Design review of a minibinder against a Methanoplanus GCN5-related N-acetyltransferase

The binder covered a surface of this Methanoplanus GCN5-related N-acetyltransferase built around a helix with exposed leucines, flanked by strands bearing hydrophobic and charged side chains and by a loop leading into another helix. All structures and binding effects described here were computed rather than measured, and may be mistaken.

Target sequence: METGIYRDSDFSGILSLDSQSGTDSYASAVYFRHAASIHADTFLVARDEERNIAGYCIGGIIPGNPEDGWILKIYVDCQRRHEGIGRRLLEETIGVLEDSGVKKICLTVSPANEPALLLYQRYGFTPEERIKDYFGEGEDRFLMVRNKSHPEV

Starting binder, 74 residues: MKLEDFSDEEKEKFLFLMRKYIRLMFDYESPESKGNPALADGMRKIFEELKDRFGFENIDEALKLFEELYDELI

Predicted structure:
Amino acid sequence: METGIYRDSDFSGILSLDSQSGTDSYASAVYFRHAASIHADTFLVARDEERNIAGYCIGGIIPGNPEDGWILKIYVDCQRRHEGIGRRLLEETIGVLEDSGVKKICLTVSPANEPALLLYQRYGFTPEERIKDYFGEGEDRFLMVRNKSHPEV
Amino acid sequence: MKLEDFSDEEKEKFLFLMRKYIRLMFDYESPESKGNPALADGMRKIFEELKDRFGFENIDEALKLFEELYDELI
Repeated sequence: METGIYRDSDFSGILSLDSQSGTDSYASAVYFRHAASIHADTFLVARDEERNIAGYCIGGIIPGNPEDGWILKIYVDCQRRHEGIGRRLLEETIGVLEDSGVKKICLTVSPANEPALLLYQRYGFTPEERIKDYFGEGEDRFLMVRNKSHPEV
Repeated sequence: MKLEDFSDEEKEKFLFLMRKYIRLMFDYESPESKGNPALADGMRKIFEELKDRFGFENIDEALKLFEELYDELI
């Protein structure tokens, strides 16, 4: 298993993975093409030895506020879970963001996604706000924040 | 405590209780509802059931076991 920056040869594999979530394929294609351009330095992909895409994580740095970053999207192949891929992608994306000068990383997560909540807490994210209807009626999100000042002295 | 010691019915009950506990816990930690006694009481009741059914000594033991199940679900 190898993790690295997104390459255009990964595009179809990433779309195939995203279809597992039931997302509209046109909308996903638009999203990933834009992410590949806008977030080129912080778009990480996990590839197996056969070059199959096992997962991805898209980070972003806020224009005009380069100390502020985001985890925009993370996904792991539903058949490849329990291999530590999500943890590795999250770790490496945090690393790339912080090595670029980011000091605060934000993400949103469904309050009903208990495994993701615990994973993010393990990596220093804490809930900052519960935002009602963030993605539409009934689509609440936790805004979670990690500050680079960990571990404490 | 090991997951291999749980029947399918026990795993389902464990997951149900842990999902409820975790949802309350993150609400309890949110600034808007931090320290809410009703959330704390709900968490306490769920832990008492976890303790009674499975013998956990503390919630951290149960959380660690839950994480072993779902560590890569994202």

The binder's first helix laid Ile22 against target Leu118 and Phe26 among target Leu117, Pro127, Phe142 and Met144. Its third helix also covered target Leu118, and its C-terminal tail reached target Gly84 and Arg87. Each variant carried mutations in the binder and was compared with its parent, the best design up to that point.

The first variant changed arginine 23 to methionine, glutamate 67 to glutamine and isoleucine 74 to tyrosine, for a large predicted loss. It could not be placed reliably on the target. The parent's Arg23 and Glu67 had formed salt bridges with target Glu114 and Arg122, while its Ile74 had packed among hydrophobic side chains. Removing the charges or crowding the tail could each have been responsible.

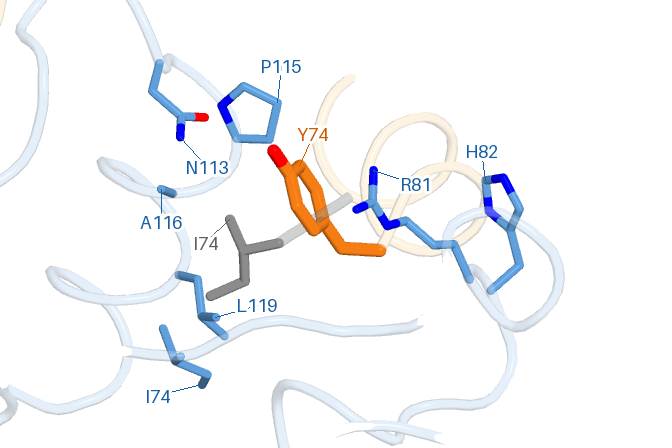
Isoleucine 74 to tyrosine, laid onto the parent's pose near target Ile74, Ala116 and Leu119, with the old side chain gray, the new one orange and target residues blue. These views use one predicted model apiece and draw its polar contacts as dashes; a bond that most other predictions lack is treated as absent in the text.

Changing glutamate 29 to alanine, leucine 69 to phenylalanine and leucine 73 to methionine left predicted binding about the same. Position 29 gave up a hydrogen bond to target Gln121, the phenylalanine found no lasting contact, and the methionine only grazed target Arg81 and Pro115. The contacts given up appeared to matter little, and the starting design remained the parent.

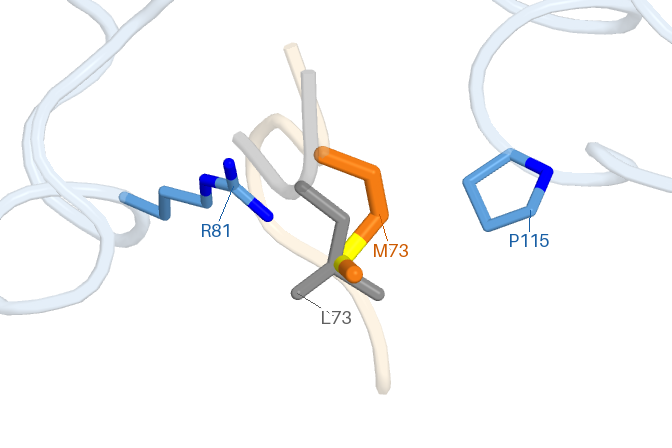
Leucine 73 to methionine, beside target Arg81 and Pro115.

Glutamate 32 to glutamine, glutamate 72 to aspartate and leucine 73 to glutamine together gave a predicted gain. In the tail, Glu72 had hydrogen bonded to the backbone of target Gly84, whereas the shorter aspartate bonded along the target backbone from His82 to Arg87. Backbone amides at the start of a helix often cradle a carboxylate in this way. Binder Gln32 removed a like charge beside target Glu129 and bonded to the backbone of target Arg130, while position 73 stayed on target Pro115. All three mutations were carried forward, their separate shares unknown.

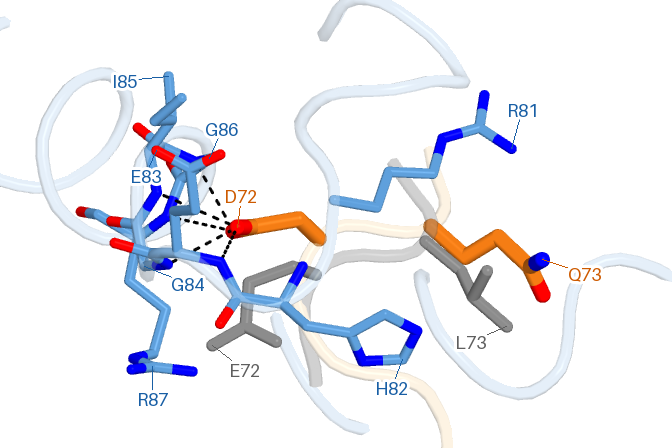
Glutamate 72 to aspartate and leucine 73 to glutamine, with target Arg81 through Arg87.

The next variant took glutamine 32 to phenylalanine, glutamate 67 to tyrosine and aspartate 71 to glutamate, and showed a large predicted loss. No dependable pose emerged. Phenylalanine could not make a side-chain hydrogen bond to target Arg130, tyrosine may have crowded target Leu118, and a longer acid may have disturbed the tail's contacts with target His82 and Arg87.

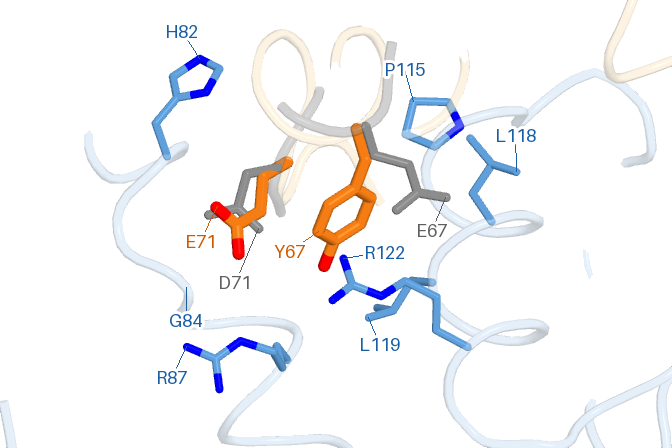
Aspartate 71 to glutamate and glutamate 67 to tyrosine, near target His82, Arg87, Leu118 and Arg122.

Glutamine 32 to glycine, paired with aspartate 72 to glutamate, produced a predicted loss. Glycine let go of target Glu129 and Arg130. The glutamate reached target Arg81 and His82 but gave up the run of backbone hydrogen bonds, suggesting that this site was sensitive to side-chain length even at equal charge.

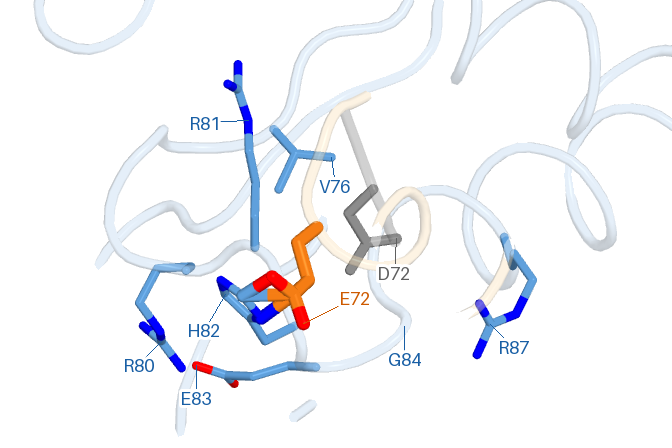
Aspartate 72 to glutamate, beside target Arg81, His82 and Gly84.

With phenylalanine 26 to tyrosine, glutamate 29 to asparagine and aspartate 72 to glutamine, the predicted loss was large. The pose was too uncertain to read. Plausibly, the added hydroxyl suited the hydrophobic patch around target Phe142 poorly, or neutral glutamine could not replace aspartate against the target's loop.

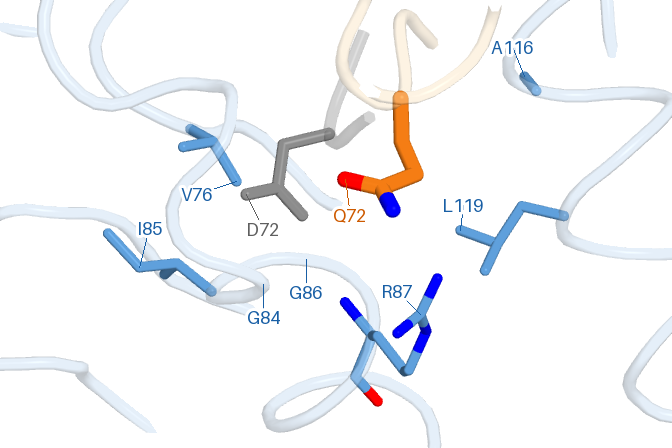
Aspartate 72 to glutamine, near target Gly84 through Arg87.

Mutating lysine 13 to leucine, arginine 19 to lysine and serine 30 to threonine brought a predicted gain. Just past the first helix, serine had only brushed the target, while threonine, with its extra methyl group, packed against target Pro127, Glu129 and Phe142. That may have helped, though no variant isolated it. Position 19 stayed on target Glu114, position 13 stayed outside the interface, and binder Gln32 lost its bond to target Arg130. This variant became the parent.

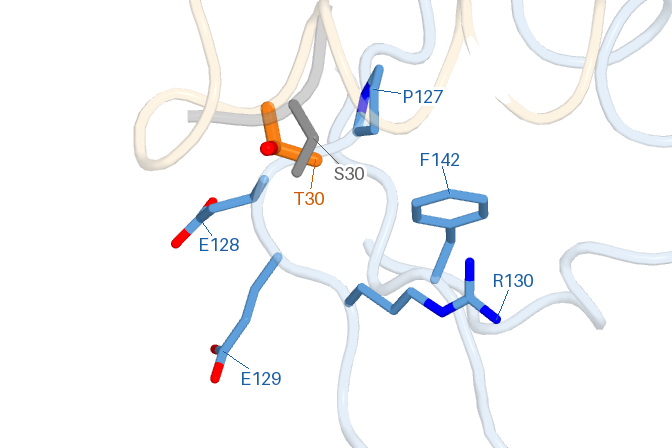
Serine 30 to threonine, with target Pro127, Glu129 and Phe142.

Isoleucine 22 to tryptophan, threonine 30 to serine and phenylalanine 66 to tyrosine led to a large predicted loss. No trustworthy complex was obtained. Binder Ile22 and Phe66 had both rested on target Glu114 and Leu118, so enlarging both may have overfilled a shared space, while serine removed the threonine's methyl group.

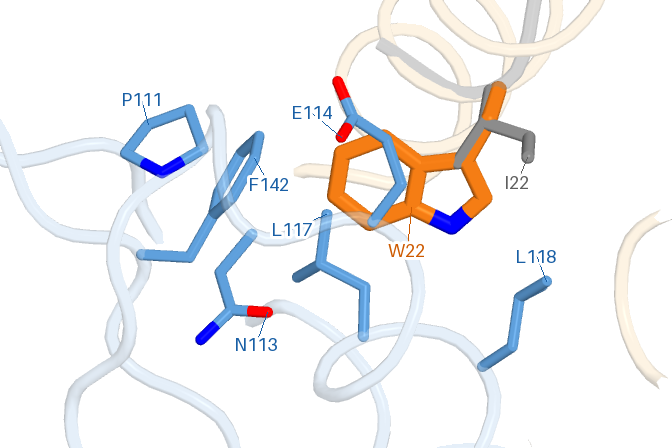
Isoleucine 22 to tryptophan, laid onto the parent's pose near target Glu114, Leu117 and Leu118.

In the third helix, leucine 69 to isoleucine and tyrosine 70 to phenylalanine yielded a predicted gain, and both were kept. Locally little changed: isoleucine lightly touched target His82, and the ring still lay on target Pro115. Nearby, binder Phe66 gained contact with target Pro115, binder Asp71 with target His82, and binder Asp72 formed a salt bridge with target Arg87. The benefit may therefore have come from a resettling of the helix end.

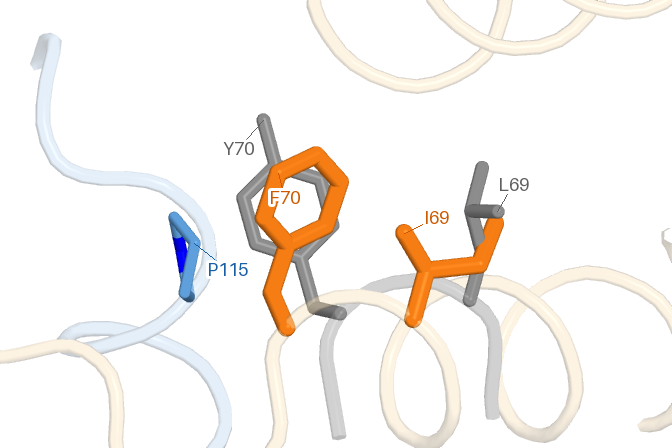
Tyrosine 70 to phenylalanine and leucine 69 to isoleucine, with target Pro115.

Glutamate 29 to glutamine and proline 31 to lysine made no appreciable predicted difference and were not kept. Glutamine stayed on target Pro127 without bonding to target Gln121, and lysine replaced proline's packing on target Glu128 with a hydrogen bond between backbones. Added packing by binder Asp27 and Thr30 may have offset the loss of binder Asp72's salt bridge.

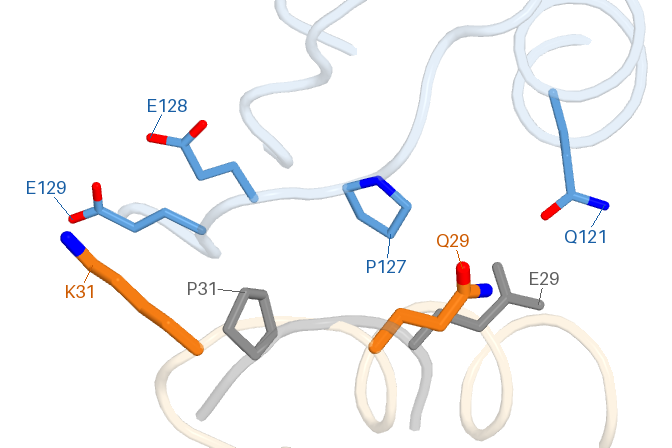
Glutamate 29 to glutamine and proline 31 to lysine, near target Gln121, Pro127 and Glu128.

A variant combining methionine 25 to lysine, glutamate 29 to glutamine and phenylalanine 70 to asparagine was predicted to bind about as well as the parent. Lysine hydrogen bonded to target Gln121, which methionine had only skimmed, and positions 29 and 70 kept their partners. Binder Asp72, however, lost its bonds to target Arg87. The parent stood.

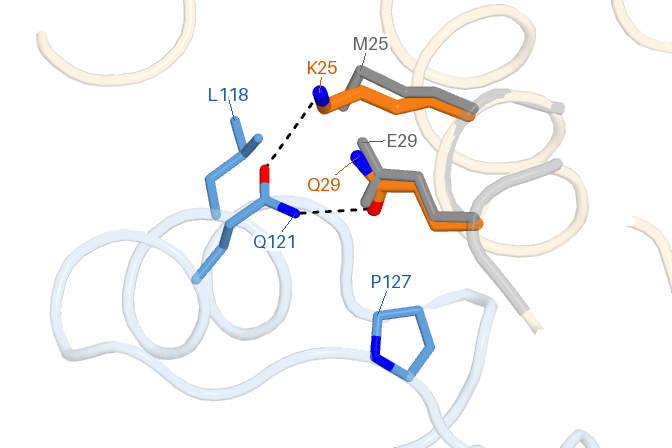
Glutamate 29 to glutamine and methionine 25 to lysine, near target Leu118, Gln121 and Pro127.

Methionine 25 to lysine and phenylalanine 70 to asparagine, this time with leucine 63 to isoleucine, gave a predicted gain. Lysine again bonded to target Gln121, asparagine lay on target Pro115, and isoleucine took over leucine's contact with target Leu118. Comparison with the preceding variant pointed to the isoleucine or the retained Glu29, although the very similar contacts did not explain the difference. All three mutations passed into the parent.

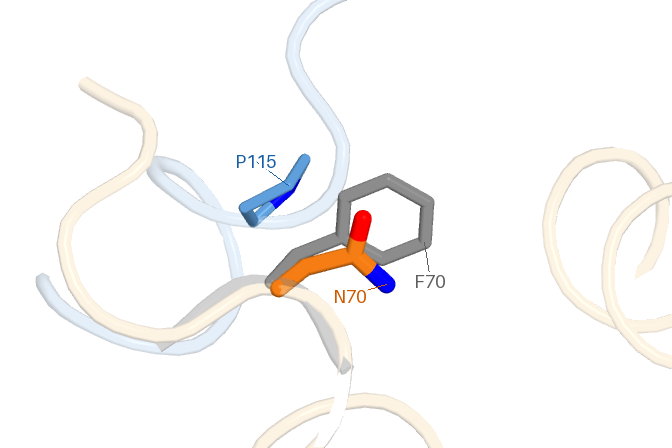
Phenylalanine 70 to asparagine, beside target Pro115.

For isoleucine 22 to tryptophan, aspartate 27 to valine and aspartate 71 to tryptophan, the result was a large predicted loss. The aspartates' salt bridges to target Arg130 and Arg87 gave way to packing, by valine on target Phe142 and by tryptophan on target Arg87, Leu118, Leu119 and Arg122. Position 22 lost touch with target Glu114, and binder Phe26 with target Leu118. Added hydrophobic surface apparently could not repay the lost charge pairs and disturbed fit.

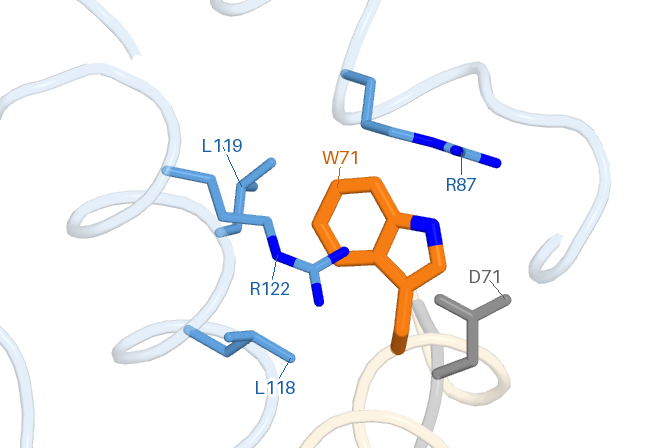
Aspartate 71 to tryptophan, with the parent laid onto the new pose, near target Arg87, Leu118, Leu119 and Arg122.

Isoleucine 46 to threonine and asparagine 58 to serine were neutral in the prediction and were not retained. These positions, in the second helix and a loop, made no persistent contact with the target before or after.

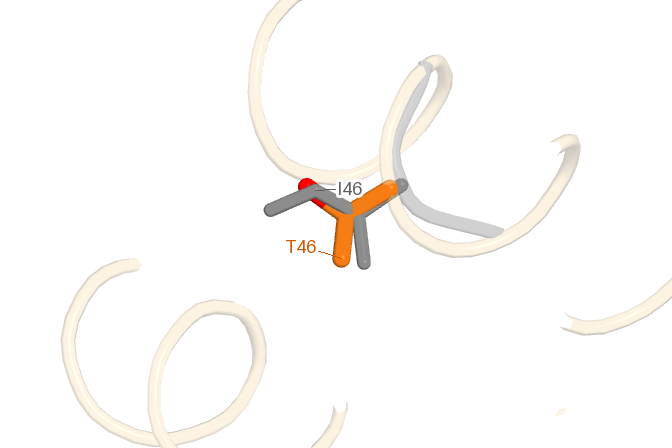
Isoleucine 46 to threonine, with no target residue close enough to draw.

After phenylalanine 14 to tyrosine, methionine 18 to isoleucine and proline 31 to lysine, predicted binding was essentially unchanged. The first two lay outside the interface. Lysine added a salt bridge and a backbone hydrogen bond with target Glu128, but the tail lost contacts with target Arg81 and Glu83, perhaps cancelling any benefit. The parent was kept.

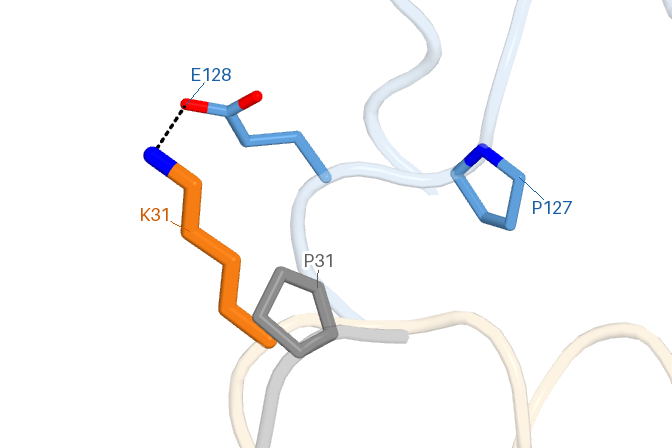
Proline 31 to lysine, beside target Pro127 and Glu128.

Lysine 25 to phenylalanine, asparagine 70 to aspartate and isoleucine 74 to leucine resulted in a predicted loss. Phenylalanine touched target Gln121 without hydrogen bonding, and binder Glu29 lost its bond there too. Aspartate stayed on target Pro115, while leucine kept target Ile74 but left target Gly86 and Leu119. Either the missing polar bonds or the looser tail could have accounted for it.

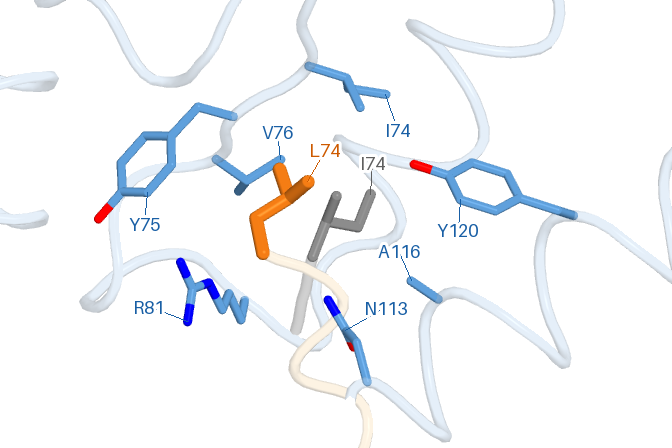
Isoleucine 74 to leucine, near target Ile74, Val76, Ala116 and Tyr120.

Phenylalanine 26 to histidine with glutamate 29 to alanine caused a large predicted loss. Histidine bonded to the backbone of target Leu117 but no longer reached target Leu118, Gln121 or Met144, and alanine dropped the hydrogen bond to target Gln121. Since alanine at 29 had been tolerated in an earlier combination, the smaller, more polar ring was the likelier cause.

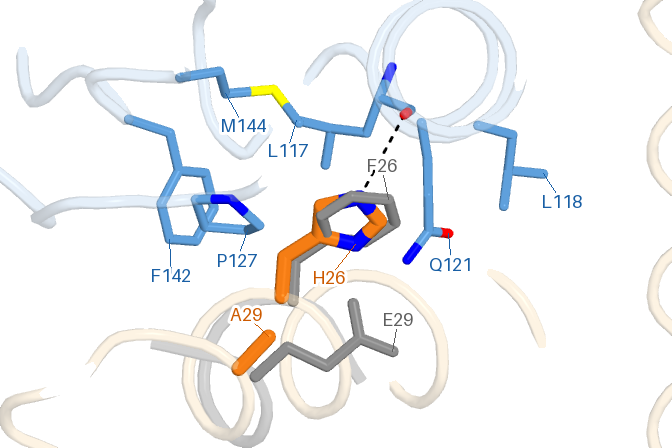
Phenylalanine 26 to histidine and glutamate 29 to alanine, near target Leu117, Gln121, Phe142 and Met144.

The best design overall was the variant that introduced Lys25, Ile63 and Asn70 together, a large predicted gain over the start. It also inherited Leu13, Lys19, Thr30, Gln32, Ile69, Asp72 and Gln73.

Final binder: MKLEDFSDEEKELFLFLMKKYIRLKFDYETPQSKGNPALADGMRKIFEELKDRFGFENIDEAIKLFEEINDDQI

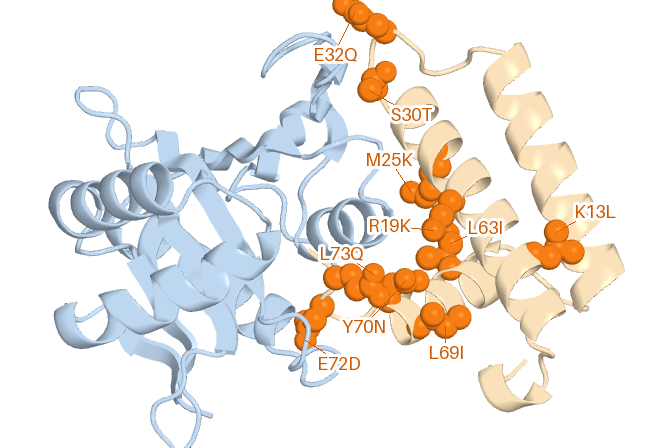
The whole final complex, with the target pale blue, the binder pale orange and side chains that differ from the start as orange spheres.

The predictions favored a closely fitted hydrophobic center, with binder Phe26 in the patch formed by target Leu117, Pro127, Phe142 and Met144, and binder Ile22, Ile63 and Phe66 around target Leu118. Around it they favored complementary charges, pairing binder Arg23, Asp27, Glu67 and Asp71 with target Glu114, Arg130, Arg122 and Arg87, respectively. The preferred tail placed a short acid, Asp72, against the target backbone from Glu83 to Gly86, and ended in isoleucine. Binder Thr30 added packing at the edge, and binder Lys25 and Glu29 offered hydrogen bonds to target Gln121, although positions 29, 31 and 70 tolerated several side chains.

The predictions disfavored variants with tryptophan at 22, a more polar ring at 26, a longer side chain at 72, a replacement for isoleucine at 74, or uncharged residues in place of the salt bridges. Because every variant combined mutations, each of these single-position preferences remained an inference.